Target, an ABC transporter ATP-binding protein from Cytophagales: MFRIELHQLGKRFNKEVIFKGLDYEFESGRSYALTGPNGSGKSTLLQIISGFTLPTDGKVKYSYNEREVEAENVFKHLAIATPYMELIEAFTLYELLDFHFKFRVPREGYSIDTVMETAYLSNARNKYVKNFSSGMKQRVKLALAFYSQSEIVLLDEPTTNLDRQGMDWYQEQLLTLGPCLTIIASNQQAEYEKCSNVLSISDYK

Starting nanobody (VHH), numbered sequentially along the chain: QVQLQESGGGLVQPGGSLRLSCAASGSTFGIQYMGWYRQPPGKQREWVATIQGKDITAYADSVKGRFAISRDNAKNTVYLQMNDLKPEDTAVYYCNALALLGSSWGQGTQVTVSS

Predicted starting complex, target first:
């Protein structure tokens, strides 16, 4: 059981306050939406939660099965999809998945082949990622997040560049994350309408 | 932002050894993977080795058993020990740091294996 606690969390860039005084708790088996307009700090907060960016004030506490997890070890427990993450474009899809799963365990019941099938990407098995459309790249990023075994799933604007079929697929795959601690940074209700909790960044300006 | 600088390349005879270094500067917090890629003359860049954390490693089949990747987190430096070098190992070797905000690449260091 994973828990993430935000204690009086604040972030500034130079003199611009992005948010301050944020107290909140995330726990396994629940889904959370981080909402607010573009530029409100949703991605910044998600980056702090993931351990990739330090807060200016306050702290983040991570616990796994009642034991504190150091921020430098949080990456072992999370899967993440963002529009700004990069894929290794010199790989084919198969090579990318093979590489990824050398470091991450596939979610139970999945193999490289079934990941491609479930993500509707089997026809691209031998296609180089550099030749993927933006929608295909986004779908791959989501597949890496959905089908890697993890305690924490972080999604930032997850349906960017997806068509309607991709949106429907995304919503179906979200239903498979029940035991995870899931956090979705979004300003589109369709991306987070199934979330049990909503955190509006605007409340902490 | 992570900035990467490779060093340790050079000319070496077949069967020789080289040790490449990649120094990371800037914020290294949150880097999940560091690794080495190479670009042989006239070919596409190919993966060589990756390290996750301190000691979880993976290697391309062509270098397994000859190359060893290691990391000194206190110095923010990743190393590639290359033994039993062969002419086909001739390439520009690039260091890579893979993180949430994207990947960072060094400028590359030339390794030439020739008599």
């Amino acid at each position: 059981m994973f828990r993430i606690e935000l204690h009086q969390l604040g972030k500034r860039f130079n003199k611009e306050v992005i948010f301050k005084g944020l107290d909140y708790e995330f726990e396994s088996g629940r889904s959370y939406a981080l909402t607010g307009p573009n530029g409100s700090g949703k991605s910044t907060l998600l980056q702090i939660i993931s351990g990739f960016t330090l807060p200016t004030d306050g702290k983040v506490k991570y616990s796994y099965n009642e034991r504190e997890v150091e921020a430098e070890n949080v990456f072992k427990h999370l899967a993440i999809a963002t529009p700004y993450m990069e894929l290794i474009e010199a790989f084919t899809l198969y090579e990318l998945l093979d590489f990824h799963f050398k470091f991450r365990v596939p979610r139970e019941g999945y193999s490289i082949d079934t990941v491609m099938e479930t993500a509707y990407l089997s026809n691209a098995r031998n296609k180089y990622v550099k030749n993927f459309s933006s929608g295909m790249k986004q779908r791959v990023k989501l597949a890496l997040a959905f089908y890697s075994q993890s305690e924490i799933v972080l999604l930032d604007e997850p349906t960017t560049n997806l068509d309607r079929q991709g949106m429907d697929w995304y919503q179906e795959q979200l239903l498979t994350l029940g035991p995870c601690l899931t956090i979705i940074a979004s300003n589109q209700q369709a991306e987070y309408e199934k979330c049990s909790n909503v955190l509006s960044i605007s409340d902490y300006k | 932002q992570v900035q990467l600088q490779e060093s340790g390349g050079g000319l070496v005879q077949p069967g020789g050894s080289l040790r490449l270094s990649c120094a990371a500067s800037g914020s290294t917090f949150g880097i999940q993977y560091m690794g080495w890629y190479r670009q042989p003359p006239g070919k596409q860049r190919e993966w060589v080795a990756t390290i996750q954390g301190k000691d979880i490693t993976a290697y391309a089949d062509s270098v397994k058993g000859r190359f060893a990747i290691s990391r000194d987190n206190a110095k923010n430096t990743v190393y590639l020990q290359m033994n039993d070098l062969k002419p086909e190992d001739t390439a520009v070797y690039y260091c890579n740091a893979l993180a949430l905000l994207g990947s960072s690449w060094g400028q590359g260091t030339q390794v030439t294996v020739s008599s």

All structures here are computed, as is every verdict on whether a change strengthens, weakens or maintains binding; none is measured.

## Candidate 1: position 58

Tyrosine in place of the binder's Ala58, in CDR2, is predicted to be very harmful. The alanine's methyl group rests against Lys102 and Phe103 on a target helix. With tyrosine, the nanobody cannot be placed reliably, so there are no new contacts to compare. A plausible reading is that the site has too little room for an aromatic ring. The starting design stays.

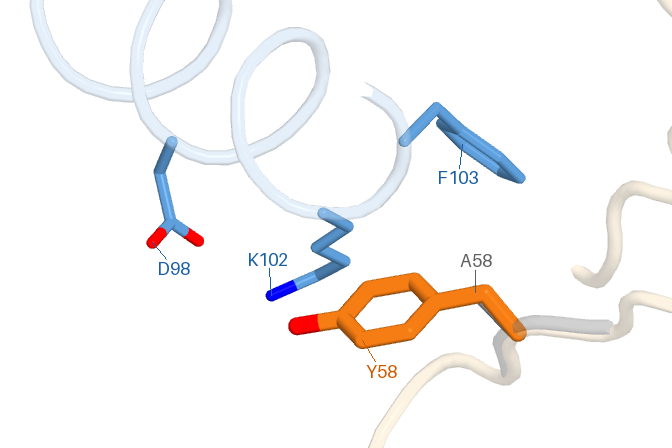
Tyrosine (orange) in place of Ala58 (gray), with the variant laid onto the earlier pose beside the target's Asp98, Lys102 and Phe103 (blue). Only one of the repeated predictions is pictured each time, with dashes for its possible hydrogen bonds; the text goes by what most predictions agree on, which may be fewer bonds.

## Candidate 2: position 32

In CDR1, leucine in place of Gln32 is predicted to be helpful. The glutamine lies against the target's Phe52 and Phe75, whereas the leucine has no consistent partner on the target. The nanobody also shifts: its Tyr33 and Thr50 lose the target's Phe103, and its Trp47 loses the target's Phe99.

These losses do not explain the gain. Removing a polar amide from beside aromatic rings may allow a better overall seating, but that is an inference. Leu32 is carried forward in the best design so far.

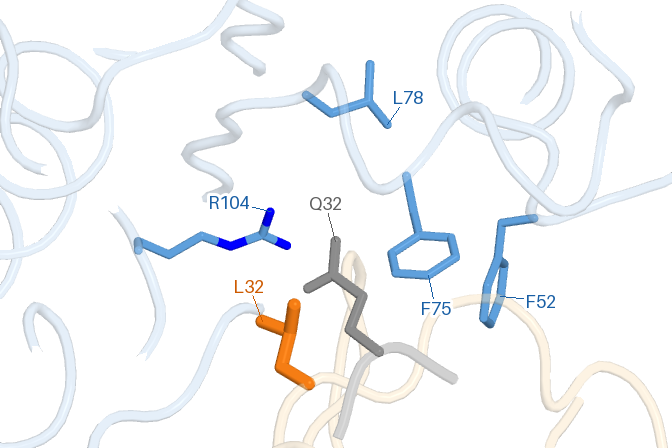
Leucine in place of Gln32, shown with the target's Phe52, Phe75, Leu78 and Arg104.

## Candidate 3: positions 29 and 32

Two CDR1 replacements, leucine in place of Phe29 and isoleucine in place of Leu32, are together predicted to be harmful. The binder's Phe29 covers the target's Gly51, Ala71 and Glu72, and the smaller leucine trades these for the target's Leu54. Ile32 picks up the target's Phe52.

The pose moves again, restoring the contacts that the binder's Tyr33, Trp47 and Thr50 lost in candidate 2 and separating its Ala58 from the target's Phe99. Those restored contacts are evidently not enough. The cost could lie in the missing ring, the branched isoleucine or both, and neither replacement is kept.

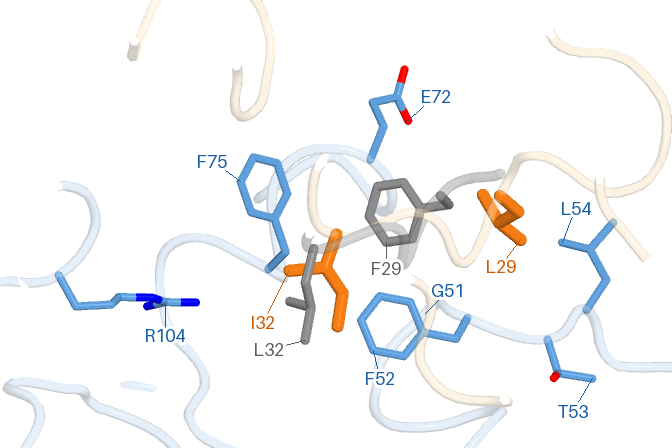
Leucine in place of Phe29 and isoleucine in place of Leu32, near the target's Gly51, Phe52, Leu54, Glu72 and Phe75.

## Candidate 4: position 101

Threonine in place of Leu101, in CDR3, is also predicted to be harmful. The leucine reaches Gln47 on a target helix, while the threonine meets the target's Phe52 instead. Threonine is shorter and more polar, so it probably buries less nonpolar surface here. The best design so far retains Leu101.

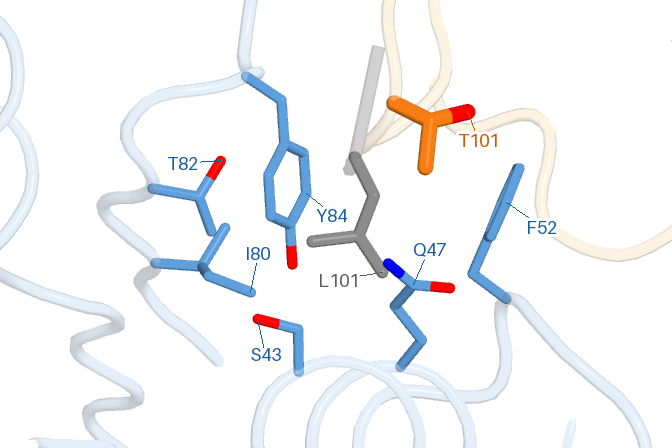
Threonine in place of Leu101, with the target's Gln47, Phe52, Ile80 and Tyr84.

## Candidate 5: position 58

With tryptophan in place of Ala58, the predicted effect is very harmful. In the current pose, the binder's alanine sits against the target's Phe91 and Phe99. The tryptophan variant yields no dependable arrangement of the complex, just as with tyrosine. Both results suggest that the surfaces approach too closely here to admit a large ring. Ala58 stays.

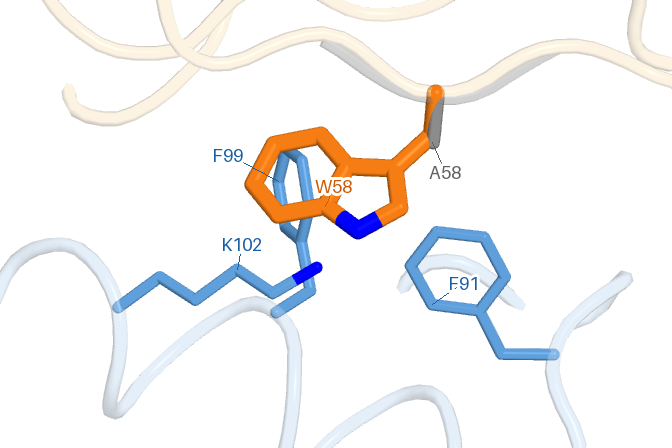
Tryptophan in place of Ala58, with the variant laid onto the earlier pose beside the target's Phe91, Phe99 and Lys102.

## Candidate 6: position 52

Serine in place of the binder's Gln52, in CDR2, is predicted to be harmless, leaving binding about the same. The glutamine touches the target's Phe99 and Phe103 and forms a hydrogen bond to the backbone of that Phe99. Serine keeps both contacts without the bond.

Nearby, the binder's Leu32 and Lys54 meet the target's Phe103 as its Ile56 lets go, and its Tyr33 gains a hydrogen bond to the target's His100. These adjustments may offset the loss. With no clear gain, Gln52 remains.

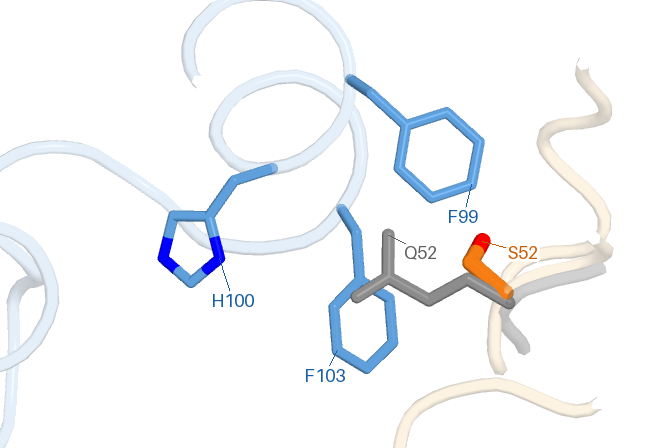
Serine in place of Gln52, beside the target's Phe99, His100 and Phe103.

## Candidate 7: position 27

Little change in binding is predicted for valine in place of Ser27, in CDR1. The serine only grazes the target's Phe52, and valine makes fuller nonpolar contact with the ring. The bond between the binder's Tyr33 and the target's His100 appears here too. Neither addition translates into a computed benefit, so the best design so far is unchanged.

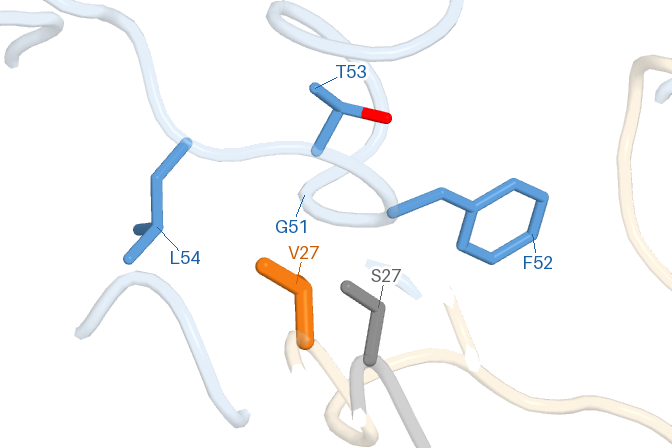
Valine in place of Ser27, along the target's Gly51, Phe52, Thr53 and Leu54.

## Candidate 8: positions 58 and 100

Combining glycine in place of Ala58 with tryptophan in place of Leu100, in CDR3, is predicted to be very harmful. The binder's Leu100 contacts the target's Phe52 and Ile80, and tryptophan extends this to the target's Leu46, Gln47 and Thr82. Glycine, however, gives up the alanine's hold on the target's Phe91 and Phe99 and only brushes the target's Phe103. The whole pose shifts.

Losing the methyl group may loosen one side of the interface, or the bulky indole may displace the nanobody from the other. This candidate cannot separate the two, and both replacements are dropped.

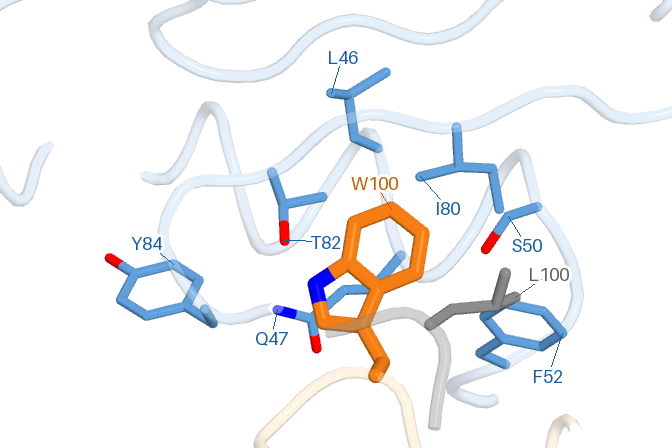
Tryptophan in place of Leu100, among the target's Leu46, Gln47, Phe52, Ile80 and Thr82.

## Candidate 9: position 100

Tyrosine in place of Leu100 is predicted to be very helpful. It preserves the leucine's contacts with the target's Phe52 and Ile80, reaches the target's Met85, and makes a hydrogen bond through its own backbone to the target's Thr82. In CDR1, the binder's Ser27 gains a hydrogen bond to the backbone of the target's Phe52.

The ring probably fills this largely hydrophobic patch better than leucine does, while seating the loop where its main chain can bond. No specific partner is seen for the tyrosine hydroxyl. The best design so far now carries Leu32 and Tyr100.

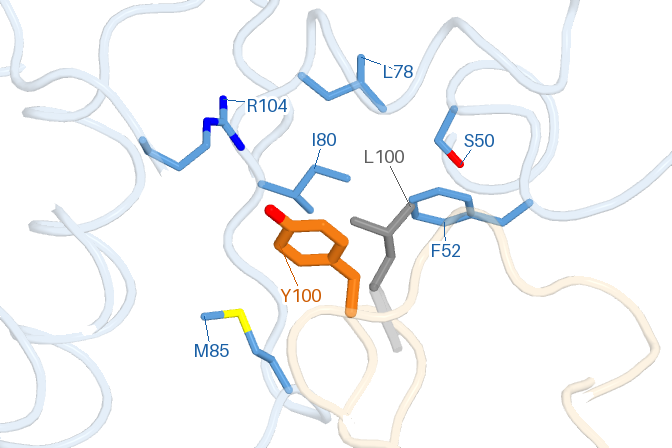
Tyrosine in place of Leu100, with the target's Phe52, Leu78, Ile80 and Met85.

## Candidate 10: position 53

The prediction for tryptophan in place of Gly53, in CDR2, is harmful. The glycine makes only marginal contact with the target's Phe103, whereas tryptophan lies against both Phe75 and Phe103 of the target. The latter ring also gains the binder's Leu32 and loses its Ile56.

The added aromatic contact looks favorable and does not account for the result. The turn may need glycine's backbone freedom, or the indole may crowd its neighbors. Gly53 is retained.

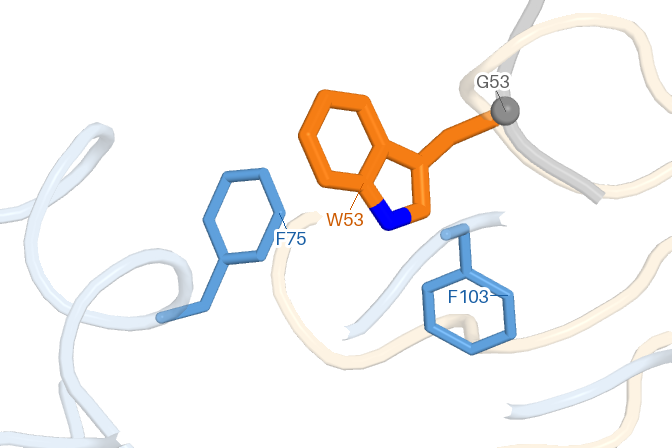
Tryptophan in place of Gly53, next to the target's Phe75 and Phe103.

## Candidate 11: position 52

Serine in place of Gln52, now alongside the binder's Tyr100, is again predicted to be harmless. As before, it keeps the target's Phe99 and Phe103 but loses the backbone hydrogen bond. The binder's Tyr33 bonds to the target's His100, and its Lys54 takes over from Ile56 at the target's Phe103. The bond from the binder's Ser27 to the target's Phe52 also disappears.

A neutral result in both backgrounds suggests that the glutamine's bond is dispensable. Serine offers no advantage, however, and is not adopted.

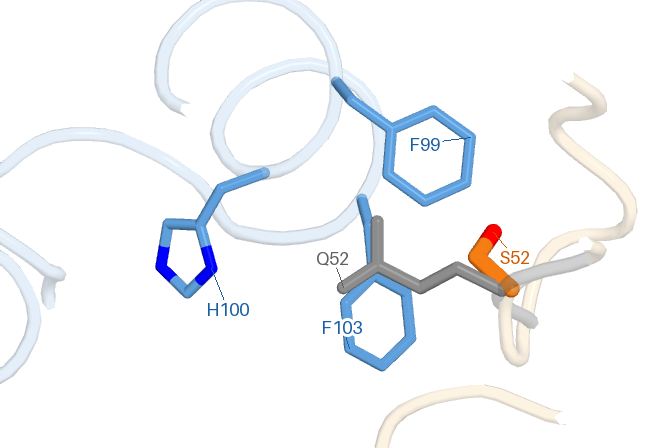
Serine in place of Gln52 in the Tyr100 design, with the target's Phe99, His100 and Phe103.

## Candidate 12: position 33

Phenylalanine in place of Tyr33, in CDR1, is predicted to be very harmful. The tyrosine spans the target's Ile88 and Phe99, and phenylalanine holds only Ile88. The binder's Ser27 also loses its bond to the target backbone.

The side chains differ only by a hydroxyl, which points to that group as important. It bonds to the target's His100 in several other candidates, though not evidently in the best design so far, so a polar role there is plausible but unproven. Tyr33 stays.

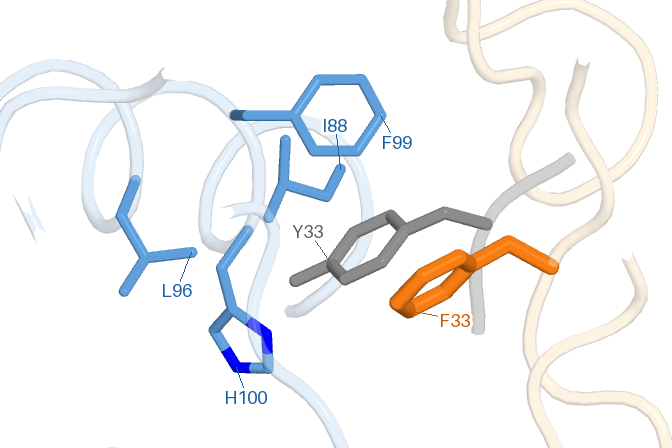
Phenylalanine in place of Tyr33, near the target's Ile88, Leu96, Phe99 and His100.

## Candidate 13: position 27

Histidine in place of Ser27 is predicted to be harmless, with no real gain. The serine's hydrogen bond to the backbone of the target's Phe52 gives way to contact between histidine and the target's Leu54. Together with the valine result, this suggests a tolerant position where no particular interaction is essential. The best design so far keeps Ser27.

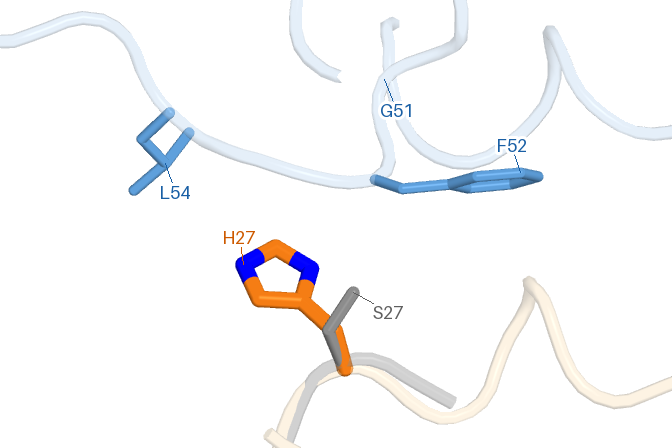
Histidine in place of Ser27, beside the target's Gly51, Phe52 and Leu54.

## Candidate 14: positions 99 and 101

In CDR3, threonine in place of Ala99 and phenylalanine in place of Leu101 are jointly predicted to be helpful. The alanine only skims the target's Met85 and Glu86, while threonine settles against the target's Phe52. Phenylalanine keeps the leucine's contacts with the target's Gln47 and Phe52 and extends to Leu46, Ile80 and Thr82. The binder's Tyr100 leaves the target's Phe52, and its framework Trp47 gains the target's Ile88.

A larger hydrophobic side chain at binder position 101 plausibly fills the site better, which would also fit the predicted harm from threonine there. Neither replacement is tested alone, so the credit belongs to the pair. Both join Leu32 and Tyr100 in the best design so far.

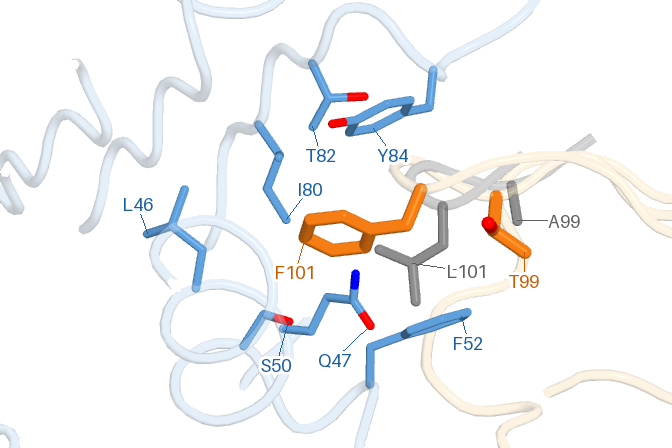
Phenylalanine in place of Leu101 and threonine in place of Ala99, with the target's Leu46, Gln47, Phe52, Ile80 and Thr82.

## Candidate 15: positions 56 and 58

Tyrosine in place of Ile56, paired with leucine in place of Ala58, is predicted to be harmful. In CDR2, the isoleucine rests on the target's Phe99, Lys102 and Phe103. Tyrosine adds a hydrogen bond to the target's Asp98 but gives up the target's Phe103. Leucine meets the same target residues as alanine, Phe91 and Phe99.

Elsewhere, the binder's Thr50 gains the target's Phe91, and its Phe101 exchanges the target's Leu46 for Ser50. Crowding at binder position 58 would agree with the aromatic results, but the tyrosine could equally be responsible. Neither replacement is carried forward.

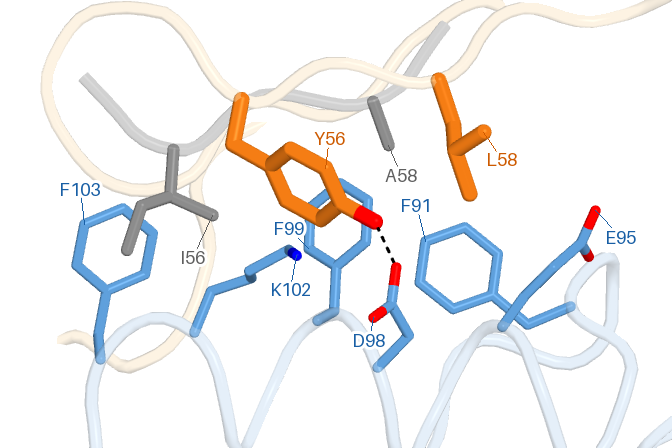
Tyrosine in place of Ile56 and leucine in place of Ala58, against the target's Phe91, Asp98, Phe99, Lys102 and Phe103.

## Candidate 16: position 30

Predicted binding is essentially unchanged by alanine in place of Gly30, in CDR1. The methyl group firms up the glycine's faint contact with the target's Phe52 and Phe75. The binder's Phe29 gains the target's Gly51, while its Tyr100 gains the target's Phe75 and a hydrogen bond between its backbone and that of the target's Met85. The replacement seems to fit, but the extra contacts bring no computed advantage, and Gly30 stays.

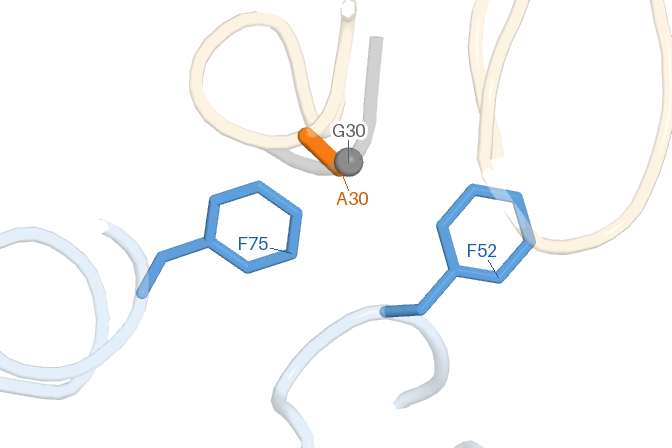
Alanine in place of Gly30, facing the target's Phe52 and Phe75.

## The overall best design

Candidate 14 is the overall best, carrying Leu32, Thr99, Tyr100 and Phe101. It is predicted to bind far better than the starting nanobody, and its interface is modelled with confidence.

Final sequence: QVQLQESGGGLVQPGGSLRLSCAASGSTFGILYMGWYRQPPGKQREWVATIQGKDITAYADSVKGRFAISRDNAKNTVYLQMNDLKPEDTAVYYCNALTYFGSSWGQGTQVTVSS

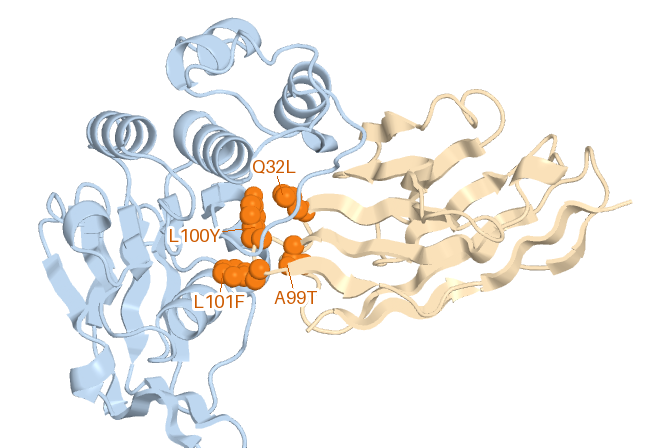
The whole final complex, with the target in pale blue, the binder in pale orange and the side chains that differ from the start as orange spheres.

## What this target wants from a binder

The predictions favor aromatic side chains in CDR3 against the target's hydrophobic surface around Phe52 and Ile80. The binder's Tyr100 gives the largest predicted gain, covering the target's Ile80 and Met85 and bonding through its backbone to Thr82. Binder Phe101, favored in combination with Thr99, reaches toward the target's Leu46 and Gln47, and a small polar residue in its place is disfavored. The binder's Leu98 and Ser103 meet the target's Glu86, though neither is varied.

On the patch formed by the target's Ile88, Phe91, Phe99 and Phe103, the predictions favor keeping what is there. The binder's Tyr33 should retain its hydroxyl, Ala58 should stay small and Gly53 is preferred to tryptophan. Its Trp47, Thr50 and Ile56 supply the surrounding contact. Aromatic rings at binder position 58 are the clearest thing to avoid.

In CDR1, the predictions favor leucine over glutamine at position 32, for reasons the contacts leave open, and give no reason to abandon Phe29. Binder positions 27, 30 and 52 accept the replacements tried without benefit. Added contacts or hydrogen bonds alone are a poor guide on this target, since several candidates gain them with no improvement in predicted binding.